Redesigning a Minibinder for a Bacterial HTH arsR-Type Domain-Containing Protein

Sequence of the target, a bacterial HTH arsR-type domain-containing protein: MSMQPGDETESTPHRHPPRSASGQPPASAMERTAQLFRALGDTPRLRLLHLLLEGEWCVSELVATTGEKFSTMSQRLRILRSEGLVNRRRDGNHIFYSLQDQHVADLIRTAVAHAMELESVDVPIDPNTDAD

Sequence of the starting minibinder: NNKEDKIKLDALSMGFMALRRKFIEKLAEIIEGGEVSKEDIKELKELLKEMNKFARKFRKVVKKFDDEEYKELAHFFRERVKRLRRALRRAAQ

Predicted structure:
């Protein structure tokens, strides 16, 4: 760590916002958040959550669209539900899955948008080289 | 219930979806070509017949389970056969 410059010459006190635990989430909330991100660290799960941004899907529609085995899709949905990422609703002969709430939707949308920006930066064409 | 039945259900559902893909691909070729032959209609009817066989076998195995999602999938297969049969009738006109 570099030493802070200018400590003895500063004419006004350097002010930090108070660094207090009063604004921190409970330890259990932070642990639950970490568990949530661990659950999201799976490409097939992220693809499924991204599909659910469009609205409710039944398992049969998800299987037909993705071409995956039913048992694999059913297990994935069970895991996501146990992690609080999706809701399950029955309507007659159909069982629908949706994102748990708007917070989950915003999380997925923002994470994917950020990843897409990183992918654009990783394009092999150097802007300085190509501008030549 | 048991692991073997779930493996069988996966195989049946994948077989159904493969036949469905063949049906949709063939139907799209007919629409693009603008004419429907007797041979085309016969082939599509045979695909539907096979799809229906897979759907019936799937439903028979599902009766061994108390699982709402397997029951939903069995219902989905039946309804898909109905929809494709209607699509075939429209394409034949």
């Amino acid at each position: 760590m570099s030493m802070q410059p200018g400590d003895e010459t500063e004419s006004t006190p350097h002010r930090h916002p108070p660094r207090s635990a009063s604004g921190q989430p409970p330890a259990s909330a932070m642990e639950r958040t970490a568990q949530l991100f661990r659950a999201l660290g799976d490409t097939p799960r992220l693809r499924l959550l991204h599909l659910l941004l469009e609205g409710e899907w039944c398992v049969s529609e998800l299987v037909a669209t993705t071409g995956e085995k039913f048992s694999t899709m059913s297990q994935r949905l069970r895991i996501l539900r146990s992690e609080g990422l999706v809701n399950r609703r029955r309507d007659g002969n159909h069982i629908f899955y949706s994102l748990q709430d708007q917070h989950v939707a915003d999380l997925i949308r923002t994470a994917v948008a950020h990843a897409m920006e990183l992918e654009s930066v990783d394009v092999p064409i150097d802007p300085n080289t190509d501008a030549d | 219930n048991n692991k073997e039945d779930k493996i069988k259900l996966d195989a049946l559902s994948m077989g159904f979806m493969a036949l469905r893909r063949k049906f949709i691909e063939k139907l799209a070729e007919i629409i693009e070509g603008g004419e429907v032959s007797k041979e085309d209609i016969k082939e599509l009817k045979e695909l539907l017949k096979e799809m229906n066989k897979f759907a019936r076998k799937f439903r028979k195995v599902v009766k061994k389970f108390d699982d709402e999602e397997y029951k939903e999938l069995a219902h989905f297969f039946r309804e898909r056969v109905k929809r494709l049969r209607r699509a075939l009738r429209r394409a034949a006109q």

Every structure and effect reported here is a computed prediction, not a measurement.

Trial 1. The replacement L73M alters a leucine in binder helix 3 that rests against target S60 and F70. When it is applied, contact with the target should persist about unchanged. Methionine keeps these neighbors and also reaches target V63, so the site seems to accept either flexible nonpolar side chain. The parent sequence, meaning the best design so far and the base for each trial, keeps L73.

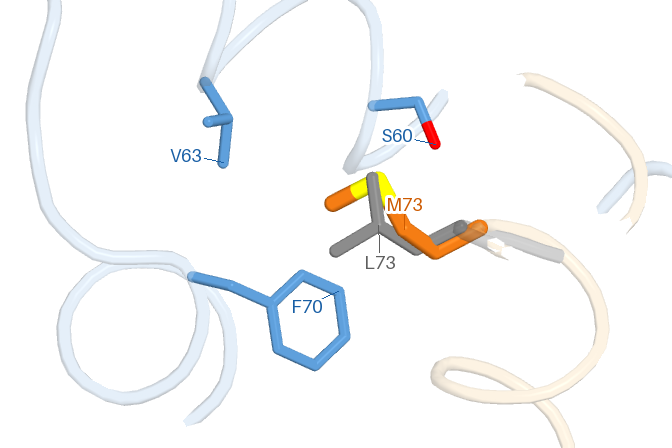
L73M is shown with target S60, V63 and F70, with the old side chain in gray, the new one in orange and target residues in blue. These views use one predicted model apiece and draw its polar contacts as dashes; the description keeps to bonds found in a majority of the models.

Trial 2. Consider E69N, in binder helix 3. The glutamate lies against target V59, I95 and Y97, hydrogen-bonds to S74 and Y97, and forms a salt bridge with R88. The replacement is predicted to hurt binding. The variant has no reliable placement on the target, but asparagine, shorter and uncharged, probably cannot maintain this polar network. E69 stays.

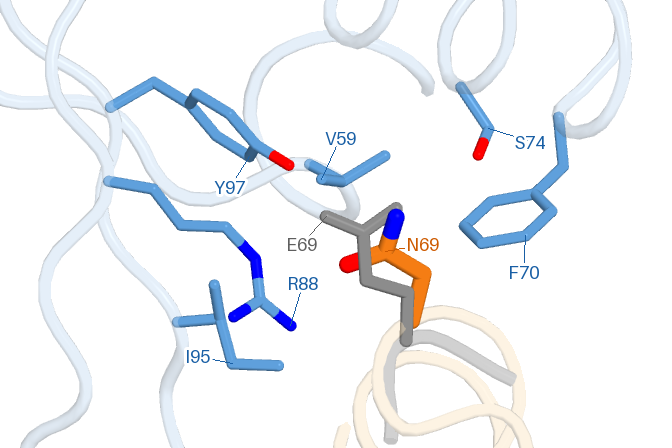
E69N is overlaid on the earlier design's pose, with target V59, F70, S74, R88, I95 and Y97.

Trial 3. M17F changes a methionine in binder helix 1 that touches target A64. Its predicted effect on binding is to strengthen it. Phenylalanine contacts target V63 as well as A64, and its broad, rigid ring probably covers this nonpolar patch of target helix more fully. F17 enters the parent sequence.

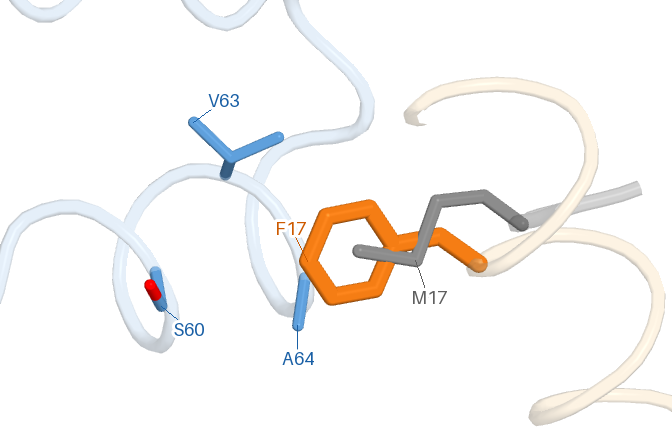
M17F is shown with target S60, V63 and A64.

Trial 4. H75R and F76M change neighbors in binder helix 3, where the histidine touches target N93 and the phenylalanine touches S60. When both are applied, contact with the target should weaken sharply. No dependable bound arrangement emerges. Each replacement trades a flat ring for a flexible chain, which may fit less well, but their effects cannot be separated. Neither is kept.

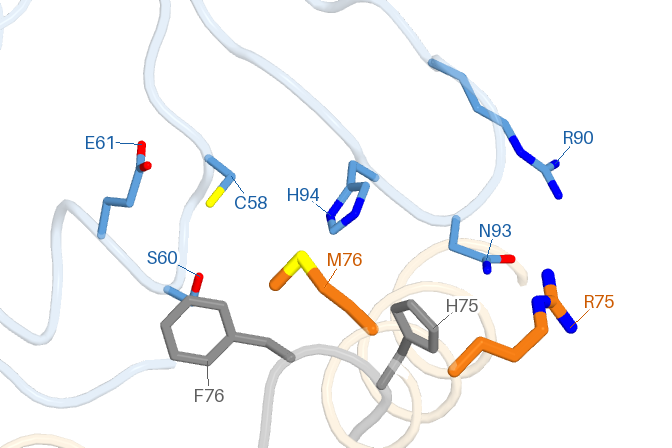
H75R and F76M are shown with target C58, S60, E61, R90, N93 and H94.

Trial 5. Take F17H together with Y70L. Binder F17 covers target V63 and A64, while binder Y70, in helix 3, leans on target F70. The pair is predicted to hurt binding, and the variant's position on the target is uncertain. A polar histidine may suit the nonpolar patch poorly, although the leucine could also be responsible. The parent sequence stands.

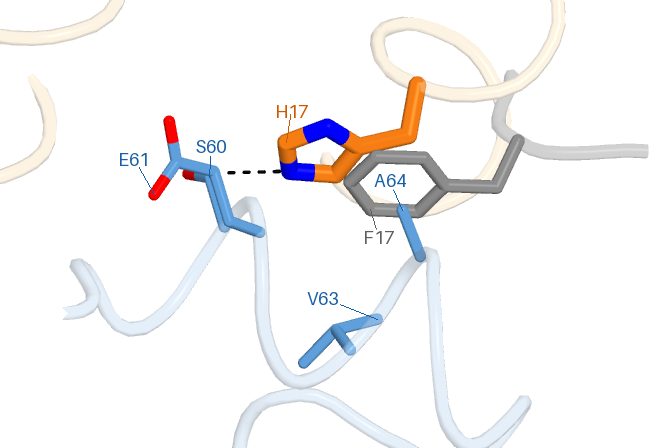
F17H is shown with target S60, E61, V63 and A64.

Trial 6. E69I is paired with F76M. Binder E69 bonds to target S74, R88 and Y97 and lies against V59 and F70, while binder F76 touches S60. What the pair is expected to do to binding is weaken it greatly. No trustworthy complex results. Isoleucine can form none of the glutamate's polar bonds, but losing the ring at 76 may matter too. Both are discarded.

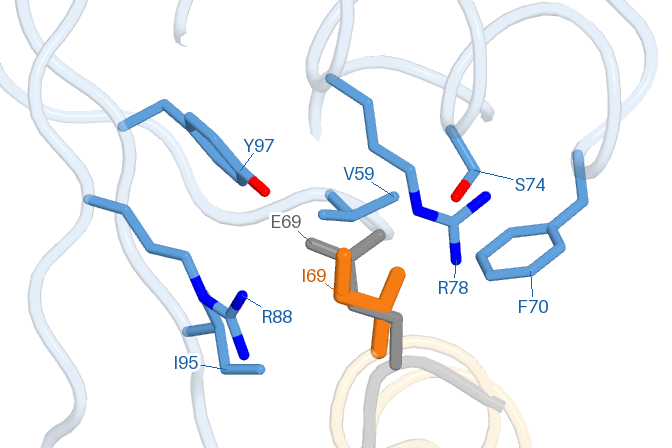
E69I is shown with target V59, F70, S74, R78, R88, I95 and Y97.

Trial 7. D10S and F76L come together. D10, in binder helix 1, touches target K69 and hydrogen-bonds to the backbone and side chain of S71, and binder F76 again rests on target S60. With these replacements, contact with the target should weaken severely. The bound position is unresolved. Serine may be too short for the aspartate's bonds, and leucine may cover less surface than phenylalanine. Neither is tested alone, and neither is kept.

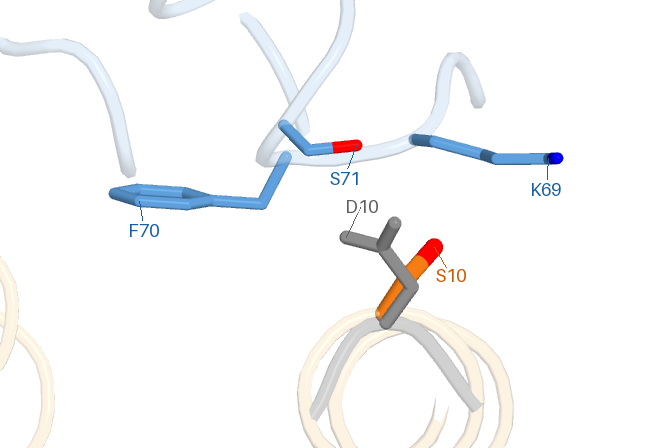
D10S is overlaid on the earlier design's pose, with target K69, F70 and S71.

Trial 8. Now consider S13V with E72D. S13, in binder helix 1, only grazes target F70, whereas E72, in helix 3, lies against target C58 and H94 and hydrogen-bonds to S60. The pair is predicted to hurt binding badly, leaving no credible placement. Aspartate keeps the charge but may fall short of S60, and the branched valine might crowd F70. Either could account for the loss, and both are dropped.

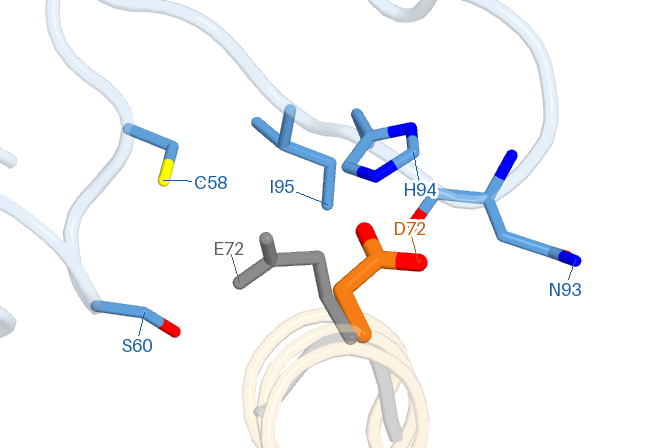
E72D is overlaid on the earlier design's pose, with target C58, S60, N93, H94 and I95.

Trial 9. M14R alters a methionine in binder helix 1 that brushes target G67, E68 and K69. Its computed effect on binding is to weaken it. The new contacts cannot be read with confidence, and the light original ones explain little. One possibility is that arginine's positive charge sits poorly beside target K69. M14 stays.

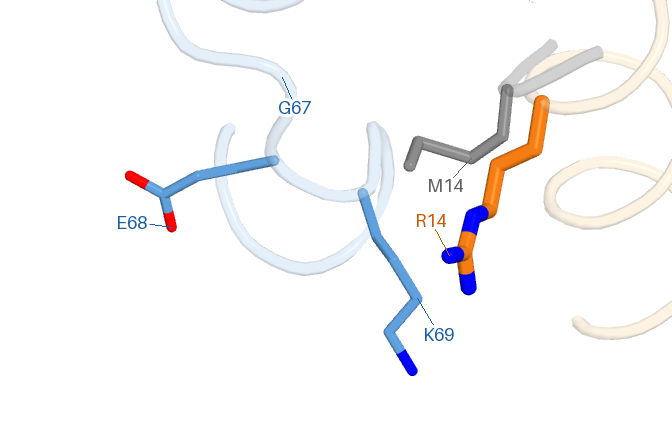
M14R is shown with target G67, E68 and K69.

Trial 10. E68D and H75Y both fall in binder helix 3. The glutamate forms salt bridges with target R88 and R90, and the histidine touches N93. When both are applied, contact with the target should strengthen. D68 retains the bridge to R90 and rests on I95, though the bridge to R88 is absent here. Y75 touches H94 as well as N93. The larger ring and the shorter acid may each fit this edge of the site better, but the credit cannot be divided. Both join the parent sequence.

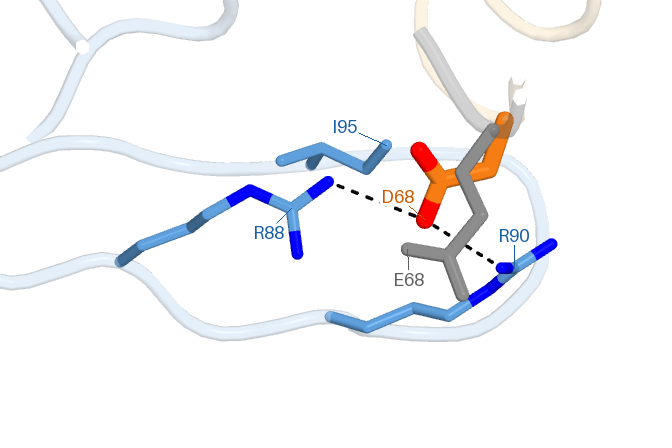
E68D is shown with target R88, R90 and I95.

Trial 11. Next comes E69Y. The binder's glutamate sits among target V59, F70 and I95 and bonds to S74, R88 and Y97. The replacement is predicted to hurt binding greatly, and no reliable complex is obtained. Tyrosine is bulky and neutral, so, like asparagine and isoleucine, it cannot supply the salt bridge that this site appears to favor. E69 is retained.

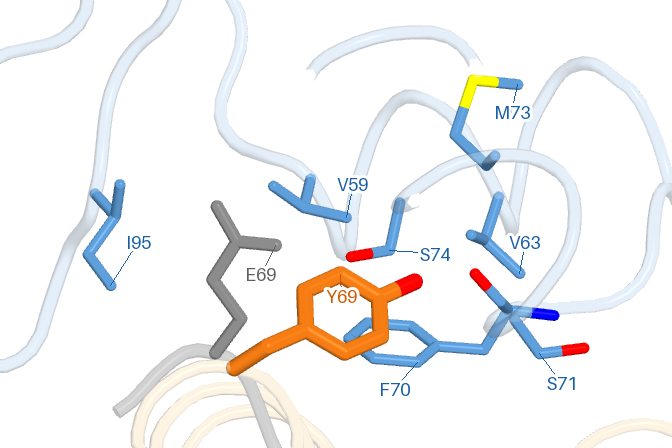
E69Y is overlaid on the earlier design's pose, with target V59, V63, F70, S71, M73, S74 and I95.

Trial 12. L73Y replaces the binder leucine that lies against target S60 and F70. What it is expected to do to binding is weaken it drastically. The variant finds no convincing position on the target. Since methionine is tolerated here, the space probably admits a pliable nonpolar chain but not a wide ring with a hydroxyl group. L73 remains.

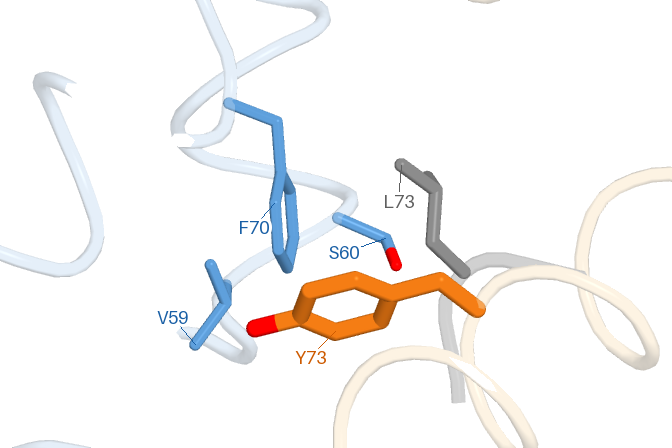
L73Y is overlaid on the earlier design's pose, with target V59, S60 and F70.

Trial 13. Y70A removes the binder ring that leans on target F70. When it is applied, contact with the target should strengthen greatly. Alanine still touches F70, and binder E72 gains hydrogen bonds to the backbone of target V59 and S60. Meanwhile, binder E69 loses its bond to target S74, and binder K6 comes near the like-charged target R78. The likely explanation is that a small side chain lets helix 3 settle more snugly, outweighing those costs. The leucine of trial 5 is larger and came with another replacement, so it does not contradict this reading. A70 enters the parent sequence.

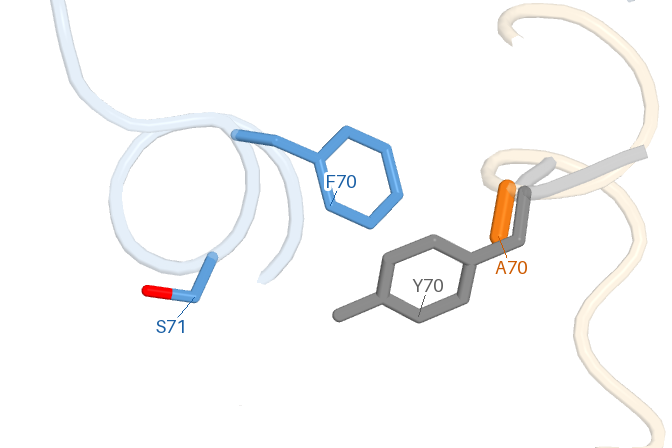
Y70A is shown with target F70 and S71.

Trial 14. Consider E46R with E69Y. E46, in binder helix 2, has no lasting contact with the target, while binder E69 touches target V59, F70 and I95, hydrogen-bonds to Y97 and pairs with R88. The combination is predicted to hurt binding severely. R46 makes no steady contact either. Y69 keeps the bond to Y97 and reaches target S74, L77 and R78, but gives up I95 and the R88 salt bridge. Elsewhere, binder L9 meets target F70 and binder D67 pairs with target R78, while binder K6 leaves R78 and binder E72 loses its bond to the V59 backbone. Suspicion falls on the tyrosine, and neither replacement is kept.

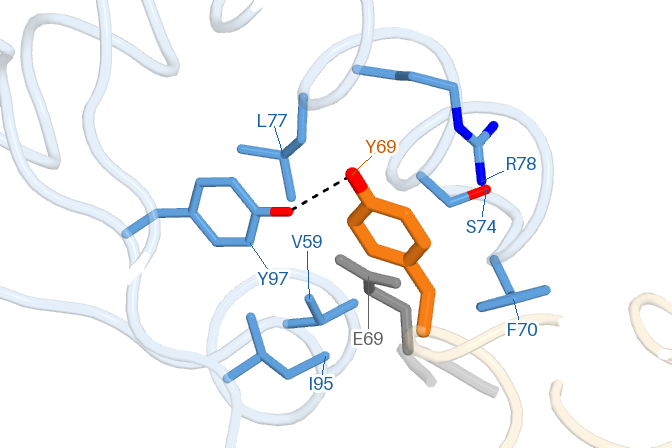
E69Y is shown with target V59, F70, S74, L77, R78, I95 and Y97.

Trial 15. E69Y is now made alone in the parent sequence carrying A70, again removing the binder glutamate that pairs with target R88. Its predicted effect on binding is to weaken it greatly. The tyrosine has the same neighbors as in trial 14, and the new contacts of binder L9 and D67 recur. E69Y therefore suffices for a large loss without E46R. Added surface contact apparently cannot make up for the missing charge pair, and E69 stays.

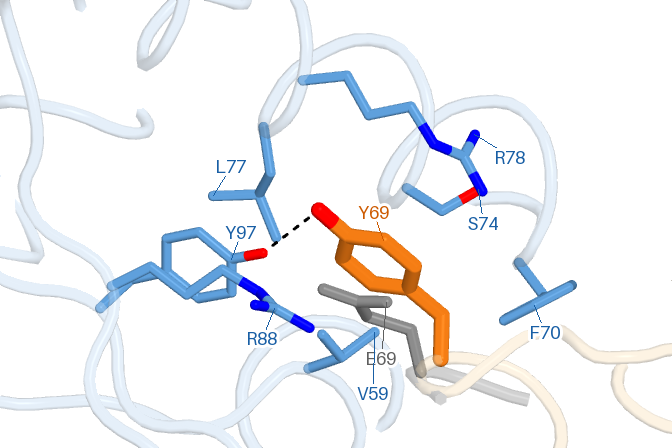
E69Y is shown with target V59, F70, S74, L77, R78, R88 and Y97.

Trial 16. I30V trims a residue in binder helix 1 that makes no steady contact with the target. When it is applied, contact should persist essentially unchanged. Valine also stays clear of the target, as might be expected of a conservative change outside the interface. Binder K6 no longer sits near target R78, with no evident benefit. The parent sequence keeps I30.

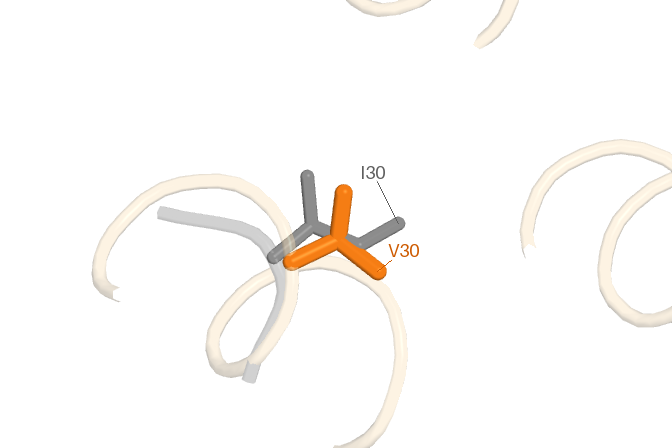
I30V is shown, with no target residue near enough to draw.

Trial 17. Take K82R, at a position in binder helix 3 that does not regularly touch the target. It is predicted to make no appreciable difference to binding. Arginine preserves the positive charge and finds no target partner, which probably explains the result. K82 is retained.

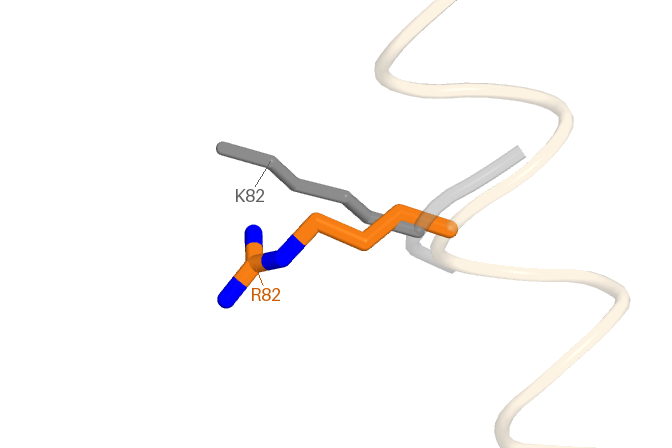
K82R is shown, with no target residue within drawing range.

Trial 18. G33A adds a methyl group in binder helix 1, at a glycine with no stable target contact. What it is expected to do to binding is leave it about as it is. Alanine likewise stays off the target. It generally favors helices more than glycine does, but no benefit is apparent here, and G33 remains.

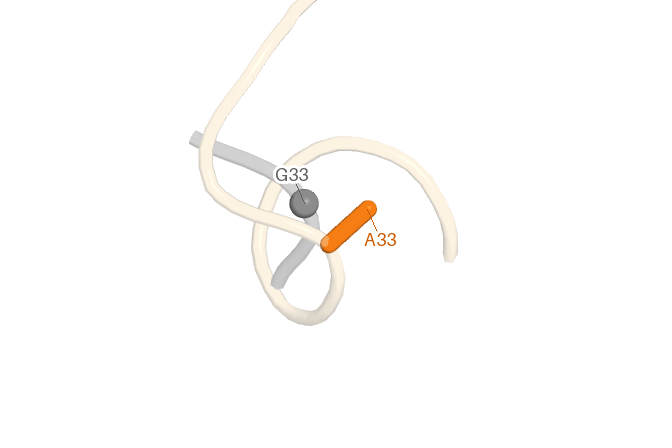
G33A is shown, with no target residue close enough to include.

Trial 19. V62A is combined with E69Y. V62, in binder helix 2, has no persistent target contact, whereas binder E69 bonds to target R88 and Y97. When both are applied, contact with the target should weaken sharply. A62 gains no contact. Y69 lies against target V59, F70, S74, R78 and Y97 but makes neither of the glutamate's polar bonds, and binder L9 again meets target F70. The tyrosine is the likely cause, given its effect alone in trial 15. Both are discarded.

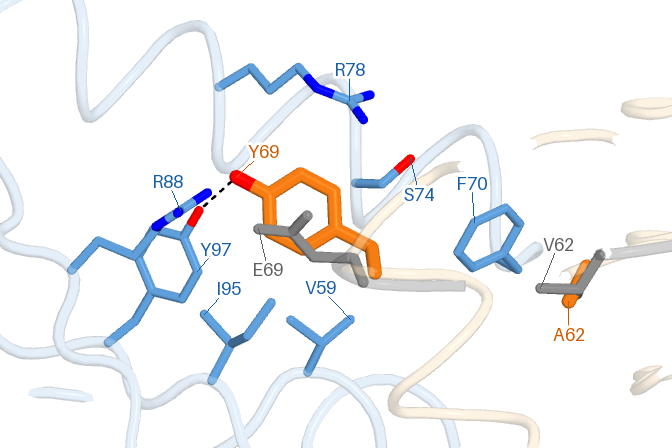
E69Y and V62A are shown with target V59, F70, S74, R78, R88, I95 and Y97.

The best design overall is the one from trial 13, carrying M17F, E68D, Y70A and H75Y. Its interface is modelled with confidence, and it is predicted to bind far better than the starting design.

Its sequence is: NNKEDKIKLDALSMGFFALRRKFIEKLAEIIEGGEVSKEDIKELKELLKEMNKFARKFRKVVKKFDDDEAKELAYFFRERVKRLRRALRRAAQ

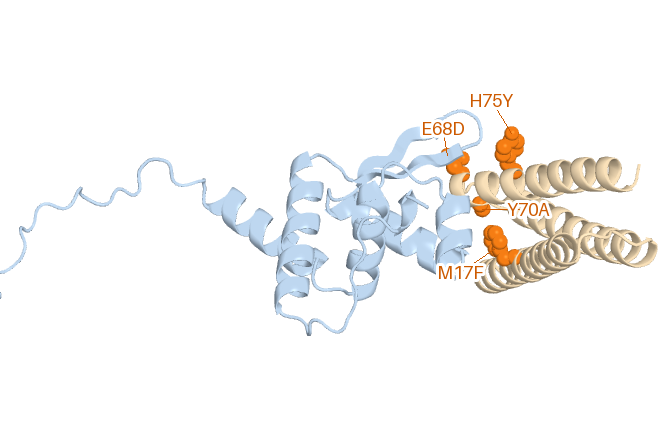
The final complex is shown with the target in pale blue, the binder in pale orange and the side chains that differ from the start as orange spheres.

The predictions favor a binder that meets this target's basic strand residues with acids on helix 3. The clearest preference is for glutamate at binder position 69, paired with target R88 and hydrogen-bonded to Y97. Beside it, D68 bridges to target R88 and R90 in the final model. Binder E72 bonds to the backbone of target V59 and S60, and binder D10, on helix 1, to that of target F70 and S71. Shortening either comes with large predicted losses, though only in paired replacements.

The nonpolar contacts depend on size. The predictions favor phenylalanine at binder position 17 over target V63 and A64, a small alanine at 70 against target F70, and leucine or methionine at 73 against S60 and F70. Tyrosine at binder position 75, beside target N93 and H94, and phenylalanine at 76, on S60, also belong to the best design, although neither is tested in isolation.

The choices to avoid, on these predictions, are uncharged residues at binder position 69, tyrosine at 70 or 73, and arginine at 14. Conservative replacements outside the interface, at binder positions 30, 33 and 82, offer no predicted gain.